# Designing a minibinder for NirD

The target is the nitrite reductase small subunit NirD: MWQKVATISEIEEGQAKPVDAGGKPVALFKVEGQFYALDNTCPHRGGPLGEGYLKGTEVTCPWHAWTFDVKTGACQGIPGVKQATFPVKIEGDDVLVDV

The starting binder is a 63-residue minibinder: SLLEEIERRFKEAKAGFDEIEAILEERAKTSPEAKEILEFYLDGTAEITQAKFKIMKILQRLQ

Computed backbone of the complex, before any changes:
């Protein structure tokens, strides 16, 4: 189900932002003009990925530095660990996430 | 660059922190004391991660 989580102007290039998608915590990212979304809850200990450090396509969790590819959810250096991803689309000025 | 070198050094430190965490996790399966130690350890490494972010953000301004 598509949920409005932000307007385009709320997210700058290279920014990570925690957002609410109909009650589900989602981490929203803008990279090279494209938006990506991960489950906000880090699988390690629950840290908020949307408050993480975004460099290129990789976000680092602010709690214990677990790092994920924002496009694929793949965890750096840990095979078999993958964060859930969600589709993102733009309608007018609205950013929507399908959760 | 200075930013790349600092990032490399933090990655090396994180590898060491992860190794210690894995040891504590294994012991915590059967030891309440080790479980308590693990919790304090994770609190400490979380503080180190916050400090790392602060340092990285400041150093990016040198670019």
């Amino acid at each position: 189900m598509w949920q409005k989580v932000a307007t385009i102007s709320e997210i700058e290039e290279g920014q990570a932002k925690p957002v609410d998608a109909g009650g589900k915590p989602v981490a929203l990212f803008k990279v090279e003009g494209q938006f990506y979304a991960l489950d906000n809850t880090c699988p390690h200990r629950g840290g908020p990925l949307g408050e993480g450090y975004l460099k290129g396509t990789e976000v680092t969790c602010p709690w214990h530095a677990w790092t994920f590819d924002v496009k694929t959810g793949a965890c750096q250096g840990i095979p078999g660990v993958k964060q859930a991803t969600f589709p993102v689309k733009i309608e007018g000025d609205d950013v929507l996430v399908d959760v | 660059s200075l930013l790349e070198e600092i990032e490399r050094r933090f990655k090396e430190a994180k590898a060491g922190f992860d190794e210690i965490e894995a040891i504590l996790e294994e012991r915590a399966k059967t030891s309440p004391e080790a479980k308590e130690i693990l919790e304090f350890y994770l609190d400490g490494t979380a503080e180190i991660t916050q400090a790392k972010f602060k340092i990285m953000k400041i150093l990016q301004r040198l670019q």

All structures and mutation effects here are computed predictions, not measurements.

## Around NirD's Y53, K55 and A65

In the starting design, our first baseline, binder F53 rests against NirD's G52, Y53, T60, C61 and P62. What does enlarging its ring with F53W do?

Predicted binding stays about the same, so the baseline stands. Tryptophan keeps only target Y53 and T60, and some packing elsewhere is lost, so the extra bulk seems to offer nothing.

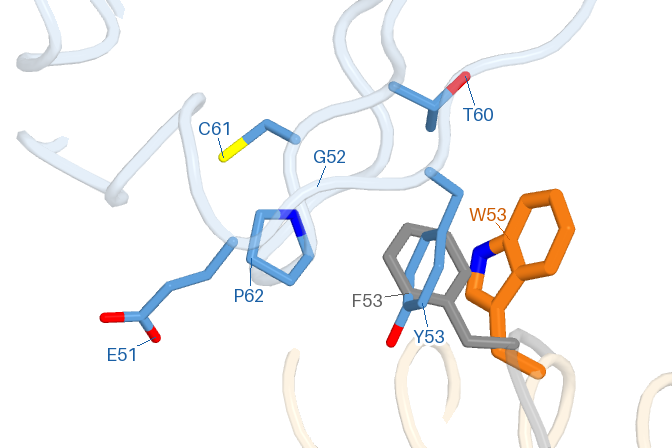
F53W beside target Y53, T60 and P62, with the old side chain gray, the new one orange and target residues blue. Here and below, any dashes link polar atoms that lie close in one sampled model; the text follows the consensus of the predictions, so the two can differ.

Binder E7 lies against NirD's K55 and forms a salt bridge with it. What happens when E7Q removes the negative charge?

Little changes in predicted binding, and E7 stays. Glutamine still touches the lysine and hydrogen-bonds to it, which suggests the charge pairing is dispensable.

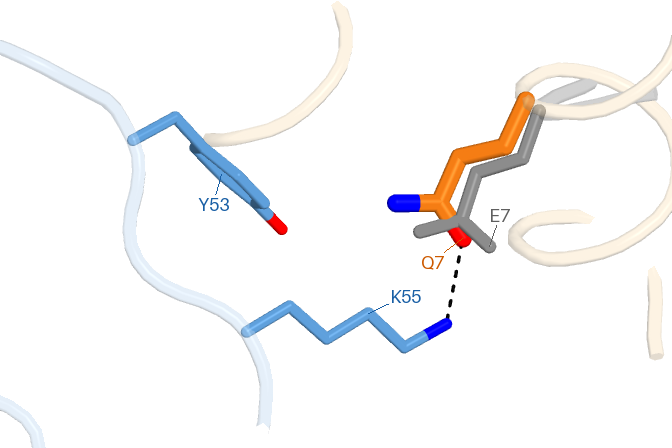
E7Q beside target Y53 and K55.

Binder K14 touches NirD's A65 and W66, while binder Q60 lies against target Y53 and hydrogen-bonds to it. How does K14Y/Q60F fare?

The pair leaves predicted binding level and is set aside. The new tyrosine meets target H64 and A65, whereas the phenylalanine finds no lasting partner. The glutamine's bond may therefore contribute little.

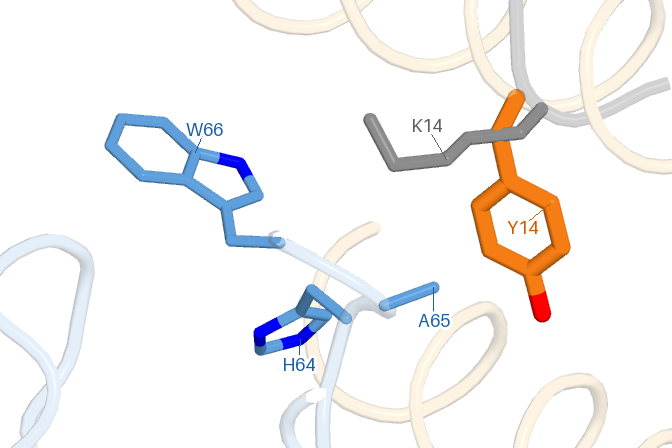
K14Y beside target H64, A65 and W66.

## The P62–H64 loop and its neighbors

Binder Q50 hydrogen-bonds to the backbone of NirD's P62. What follows from Q50P, which puts proline in the second helix?

Although proline often disrupts helices, predicted binding holds steady, and the baseline is unchanged. Proline only grazes target Y53 and P62, but binder T45 gains a hydrogen bond to target H64, which may compensate.

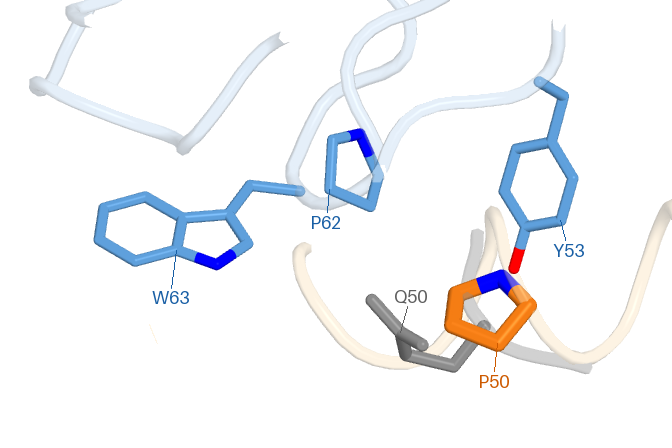
Q50P beside target Y53, P62 and W63.

Next door, binder T49 sits against NirD's P62, W63 and A65 and hydrogen-bonds to the W63 backbone. What if T49W/Q50N changes both it and the glutamine that bonds to P62?

This step is predicted to weaken binding and is dropped. No reliable bound arrangement emerges. Tryptophan may be too large for the threonine's place, though the asparagine could also be responsible.

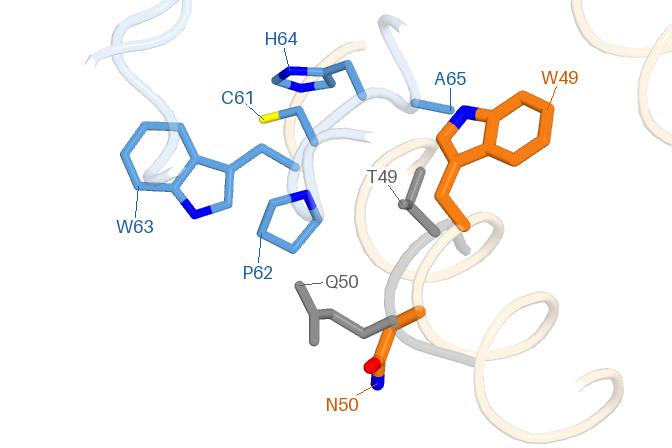
T49W/Q50N with target residues C61 through A65.

Binder L42 leans on NirD's R45 and H64, with a backbone hydrogen bond to H64, and binder M56 touches target Y53. What does L42Y/M56V bring?

Binding is predicted to be much the same, so neither mutation is kept. Both new residues preserve the old contacts, and the tyrosine also reaches target H44. Gains there and at target P62 and W63 may be offset by binder E21 and E25 losing their salt bridges to target R45.

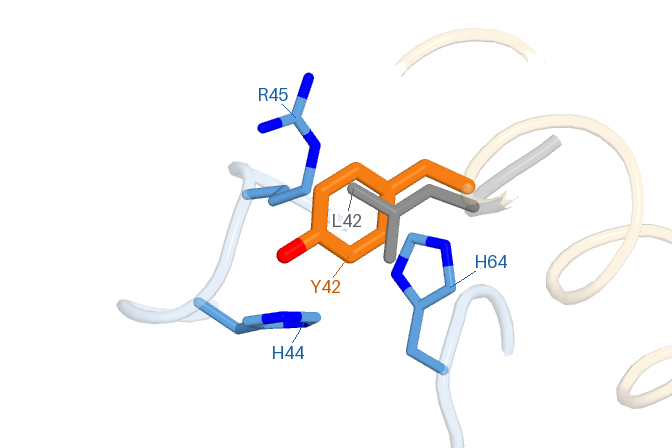
L42Y beside target H44, R45 and H64.

L42Q/F53Y alters that same leucine, along with the binder phenylalanine lying against NirD's Y53 and P62. How does the interface respond to more polar groups here?

The prediction is weaker binding, and the pair is discarded. The binder cannot be placed with confidence. Burying polar groups may cost too much, but this step cannot show at which position.

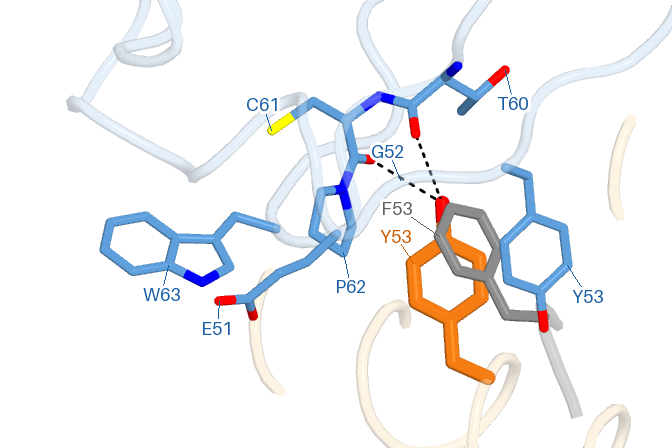
F53Y with target G52, Y53, T60 and P62.

Binder G16 has no stable contact with NirD, while binder T49 nestles against the loop and bonds to the target's W63 backbone. What is the effect of G16E/T49V?

Predicted binding hardly moves, and the baseline remains. Valine cannot make the hydroxyl's bond but touches target P62 through A65, suggesting that a compact shape can serve about as well.

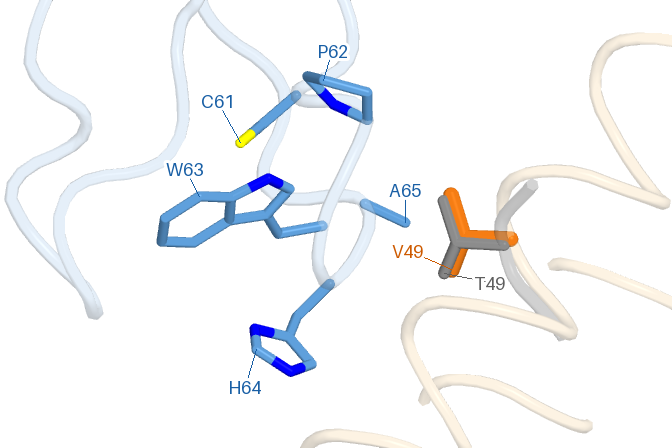
T49V beside target P62, W63, H64 and A65.

## The rings of NirD's Y53 and H64

Binder E7 still lies against NirD's K55, paired with its charge. What happens with an aromatic ring in its place, in E7F?

This mutation is predicted to strengthen binding and enters the baseline. Phenylalanine covers target Y53 as well as K55, and binder K11 gains a salt bridge to target E58. Since glutamine made no difference, the added nonpolar contact is a likelier cause than the lost charge.

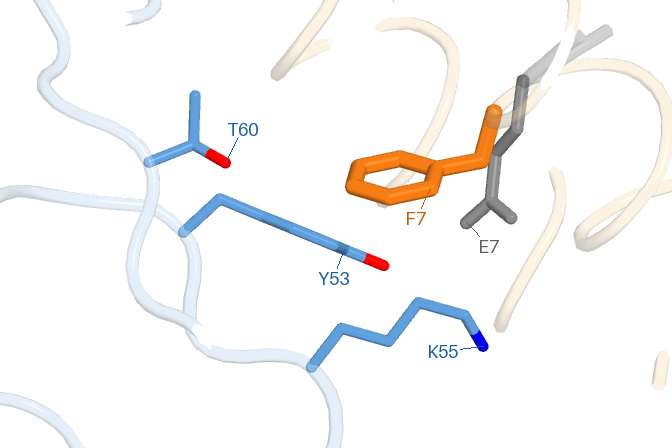
E7F beside target Y53, K55 and T60.

Binder T45 only brushes NirD's W63 and H64. What does T45F do?

It is predicted to strengthen binding greatly and is carried forward. The ring settles against target H64 and binder Q50 gains packing with target P62, although binder E21 loses its salt bridge to target R45. The larger side chain probably fills space that threonine leaves open.

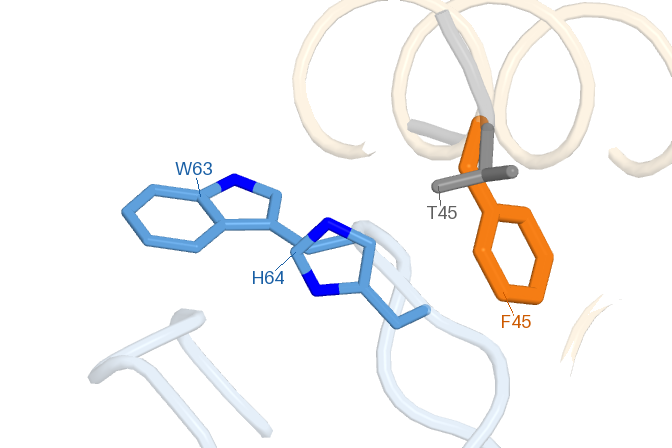
T45F beside target W63 and H64.

Binder F53 still spans NirD's G52, Y53 and T60 through P62, while binder Q60 now scarcely reaches target Y53. How does F53I/Q60R compare?

Together they are predicted to strengthen binding, giving a new baseline. Isoleucine keeps target G52, Y53 and P62. Arginine lies against target Y53 and hydrogen-bonds to it and to the L54 backbone, while binder K57 bonds to the target's E51 backbone. These new bonds may explain the gain, but neither mutation is tested alone here.

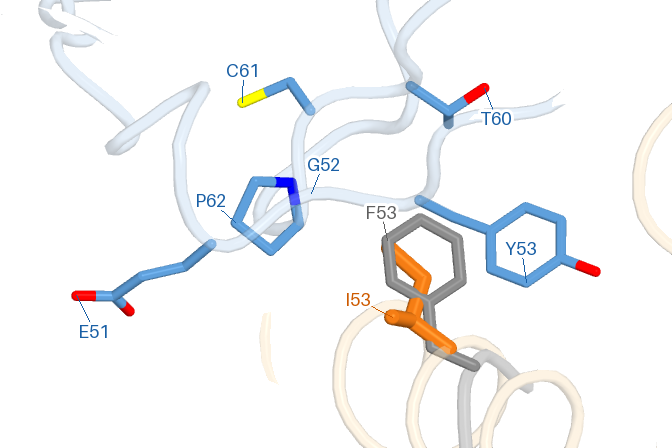
F53I beside target G52, Y53, T60 and P62.

## From NirD's H44 and R45 to the P62–A65 stretch

Neither F10 nor G44 of the binder is in steady contact with NirD. What comes of F10I/G44S?

Binding is predicted to strengthen, and both mutations are kept. Isoleucine just grazes target A65 and serine has no lasting partner, so their own contacts do not explain it. Binder F17 now meets target H44 and H64, and binder E21 presses against that same H44, perhaps reflecting a subtle shift of the helices.

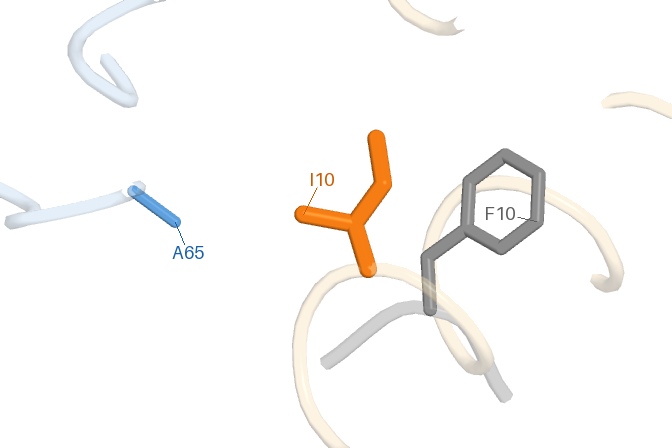
F10I beside target A65.

Binder E21 touches and hydrogen-bonds to NirD's H44, and in this baseline both it and binder E25 form salt bridges with target R45. What does E21I/E25R do?

It is predicted to weaken binding sharply, so the glutamates stay. There is no dependable bound structure to inspect. Removing both acids and placing a positive charge near the target's arginine plausibly turns attraction into repulsion.

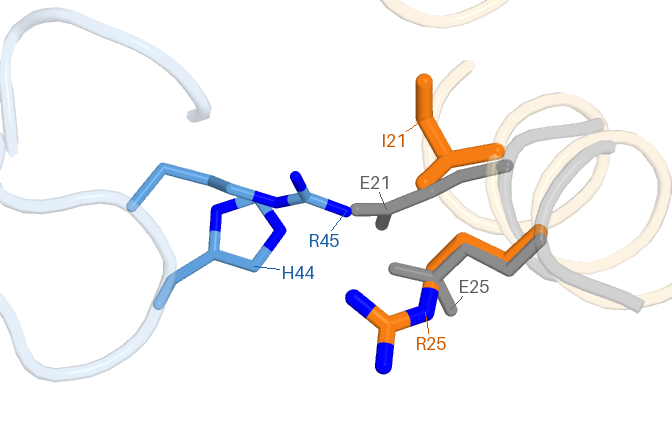
E21I/E25R laid onto the earlier design's pose, with target H44 and R45.

Binder A46 fits against NirD's W63 and H64. Binder Q50 touches target P62 and W63 and shares a backbone-to-backbone hydrogen bond with P62. How does A46V/Q50N fare?

Predicted binding weakens greatly, and the pair is rejected. Valine keeps alanine's partners, but asparagine retains only the backbone bond, and binder T49 loses its bond to target W63. Because proline was tolerated at position 50 earlier, crowding by valine is plausible, though Q50N has now appeared in two unfavorable pairs.

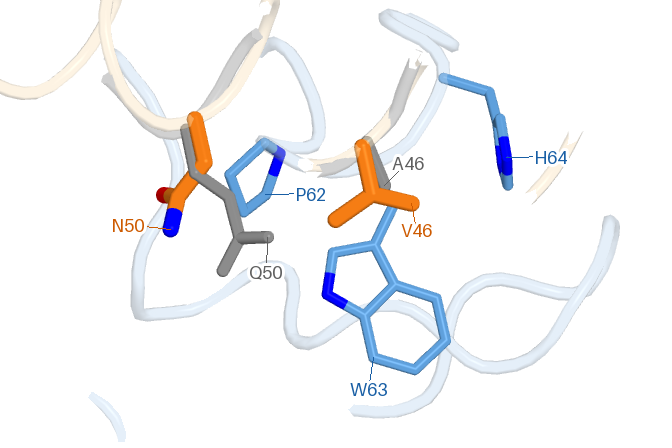
A46V/Q50N beside target P62, W63 and H64.

## NirD's Y53 strand and the neighboring loop

Binder R60 rests on NirD's Y53 and now hydrogen-bonds to that residue and to the backbones of target G14 and L54. What happens with R60H?

Much weaker binding is predicted, and arginine stays. Histidine only skims target Y53, while binder F17 and E21 lose their packing against target H44. It probably lacks the reach to donate hydrogen bonds to the target backbone as arginine does.

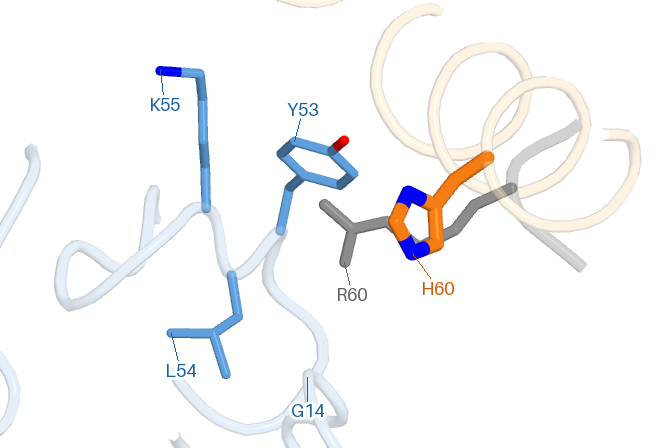
R60H beside target G14, Y53, L54 and K55.

Binder I53 now sits against NirD's Y53 and P62. What if I53Q supplies a side chain that can form hydrogen bonds?

This is predicted to weaken binding severely and is not adopted. Glutamine keeps both partners and even bonds to the backbones of target T60 and C61, but binder F17 loses contact with target H44 and H64. The new bonds probably fail to repay the cost of stripping water from an amide.

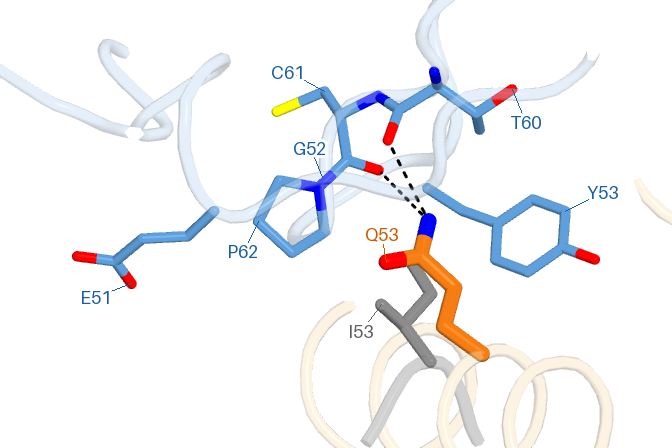
I53Q beside target Y53, T60, C61 and P62.

Binder K14 lies along NirD's A65 and W66, and binder F45 against target H64. What is the result of K14Q/F45L?

The pair is predicted to weaken binding by a wide margin, so the baseline holds. Glutamine keeps only target A65, and leucine still touches target H64. Binder F17 loses its histidine contacts and binder E21 its salt bridge. Given the earlier gain from T45F, losing the ring is a likely cause, although K14Q may contribute.

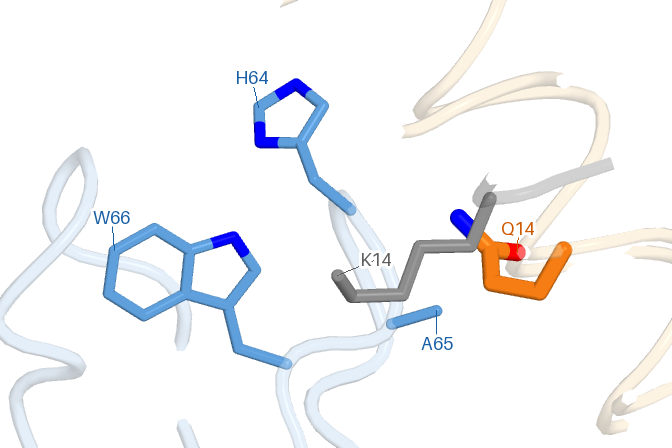
K14Q beside target H64, A65 and W66.

Binder F7 covers NirD's Y53 and K55. How does another nonpolar side chain compare, in F7L?

Leucine is predicted to weaken binding, so phenylalanine remains. It touches target K55 but misses Y53. Elsewhere, binder E4 gains a salt bridge to target K55 and binder E39 loses one to target R45. Reaching the tyrosine seems to be what sets phenylalanine apart.

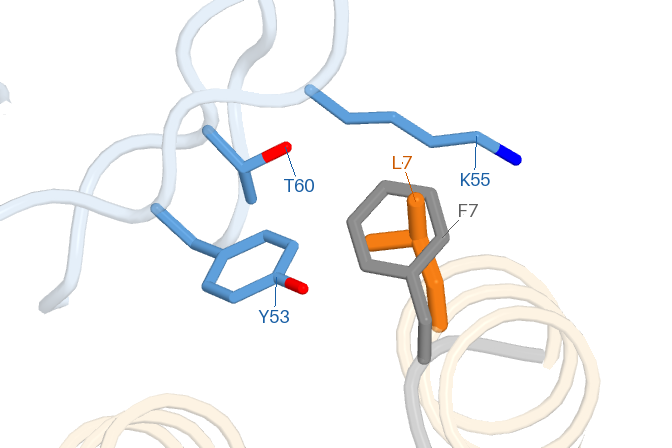
F7L beside target Y53, K55 and T60.

Binder L38 makes only glancing contact with NirD's R45, while binder M56 lies against target Y53. What does L38T/M56E do?

Predicted binding weakens steeply, and neither mutation is kept. The binder's placement becomes too uncertain to read contacts from. A charge against the tyrosine ring may be unfavorable, or threonine may destabilize the helix.

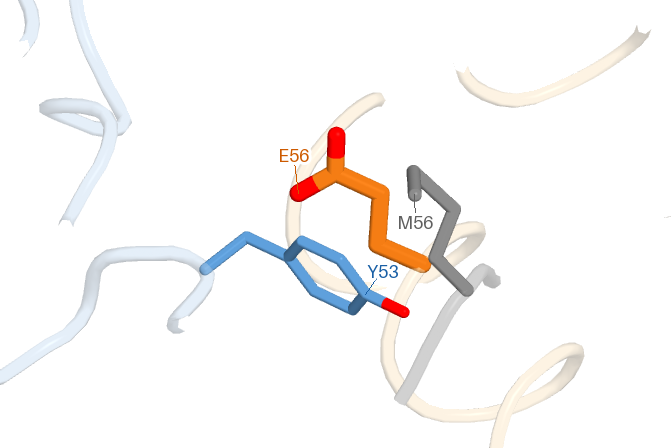
M56E laid onto the earlier design's pose, with target Y53.

## The whole interface

The best design carries E7F/F10I/G44S/T45F/F53I/Q60R and is predicted to bind far more strongly than the start: SLLEEIFRRIKEAKAGFDEIEAILEERAKTSPEAKEILEFYLDSFAEITQAKIKIMKILRRLQ

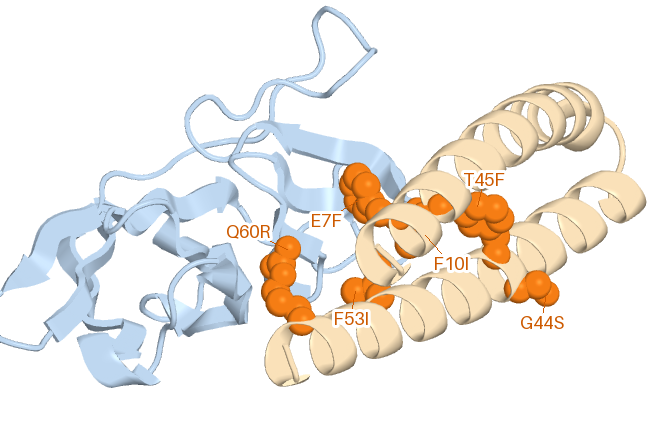
The final complex, with NirD pale blue, the binder pale orange and side chains that differ from the start as orange spheres.

What does NirD want from a binder? Around its Y53, the predictions favor nonpolar cover: phenylalanine at binder position 7, a hydrophobic residue such as isoleucine at 53, and probably a nonpolar one at 56. They also favor arginine at 60, long enough to reach the target backbone.

Along NirD's P62–H64 loop, they favor phenylalanine at binder position 45. Paired mutations suggest, less firmly, a large and mostly nonpolar residue at 42, compact ones at 46 and 49, and acids at 21 and 25 facing target R45. Binder I10 and S44 are favored together despite making little direct contact.

The predictions argue against glutamine at binder position 53, histidine at 60 and leucine at 7. They also caution against added bulk at 46 or 49 combined with asparagine at 50, and against trading the acids near target R45 for nonpolar and positive side chains.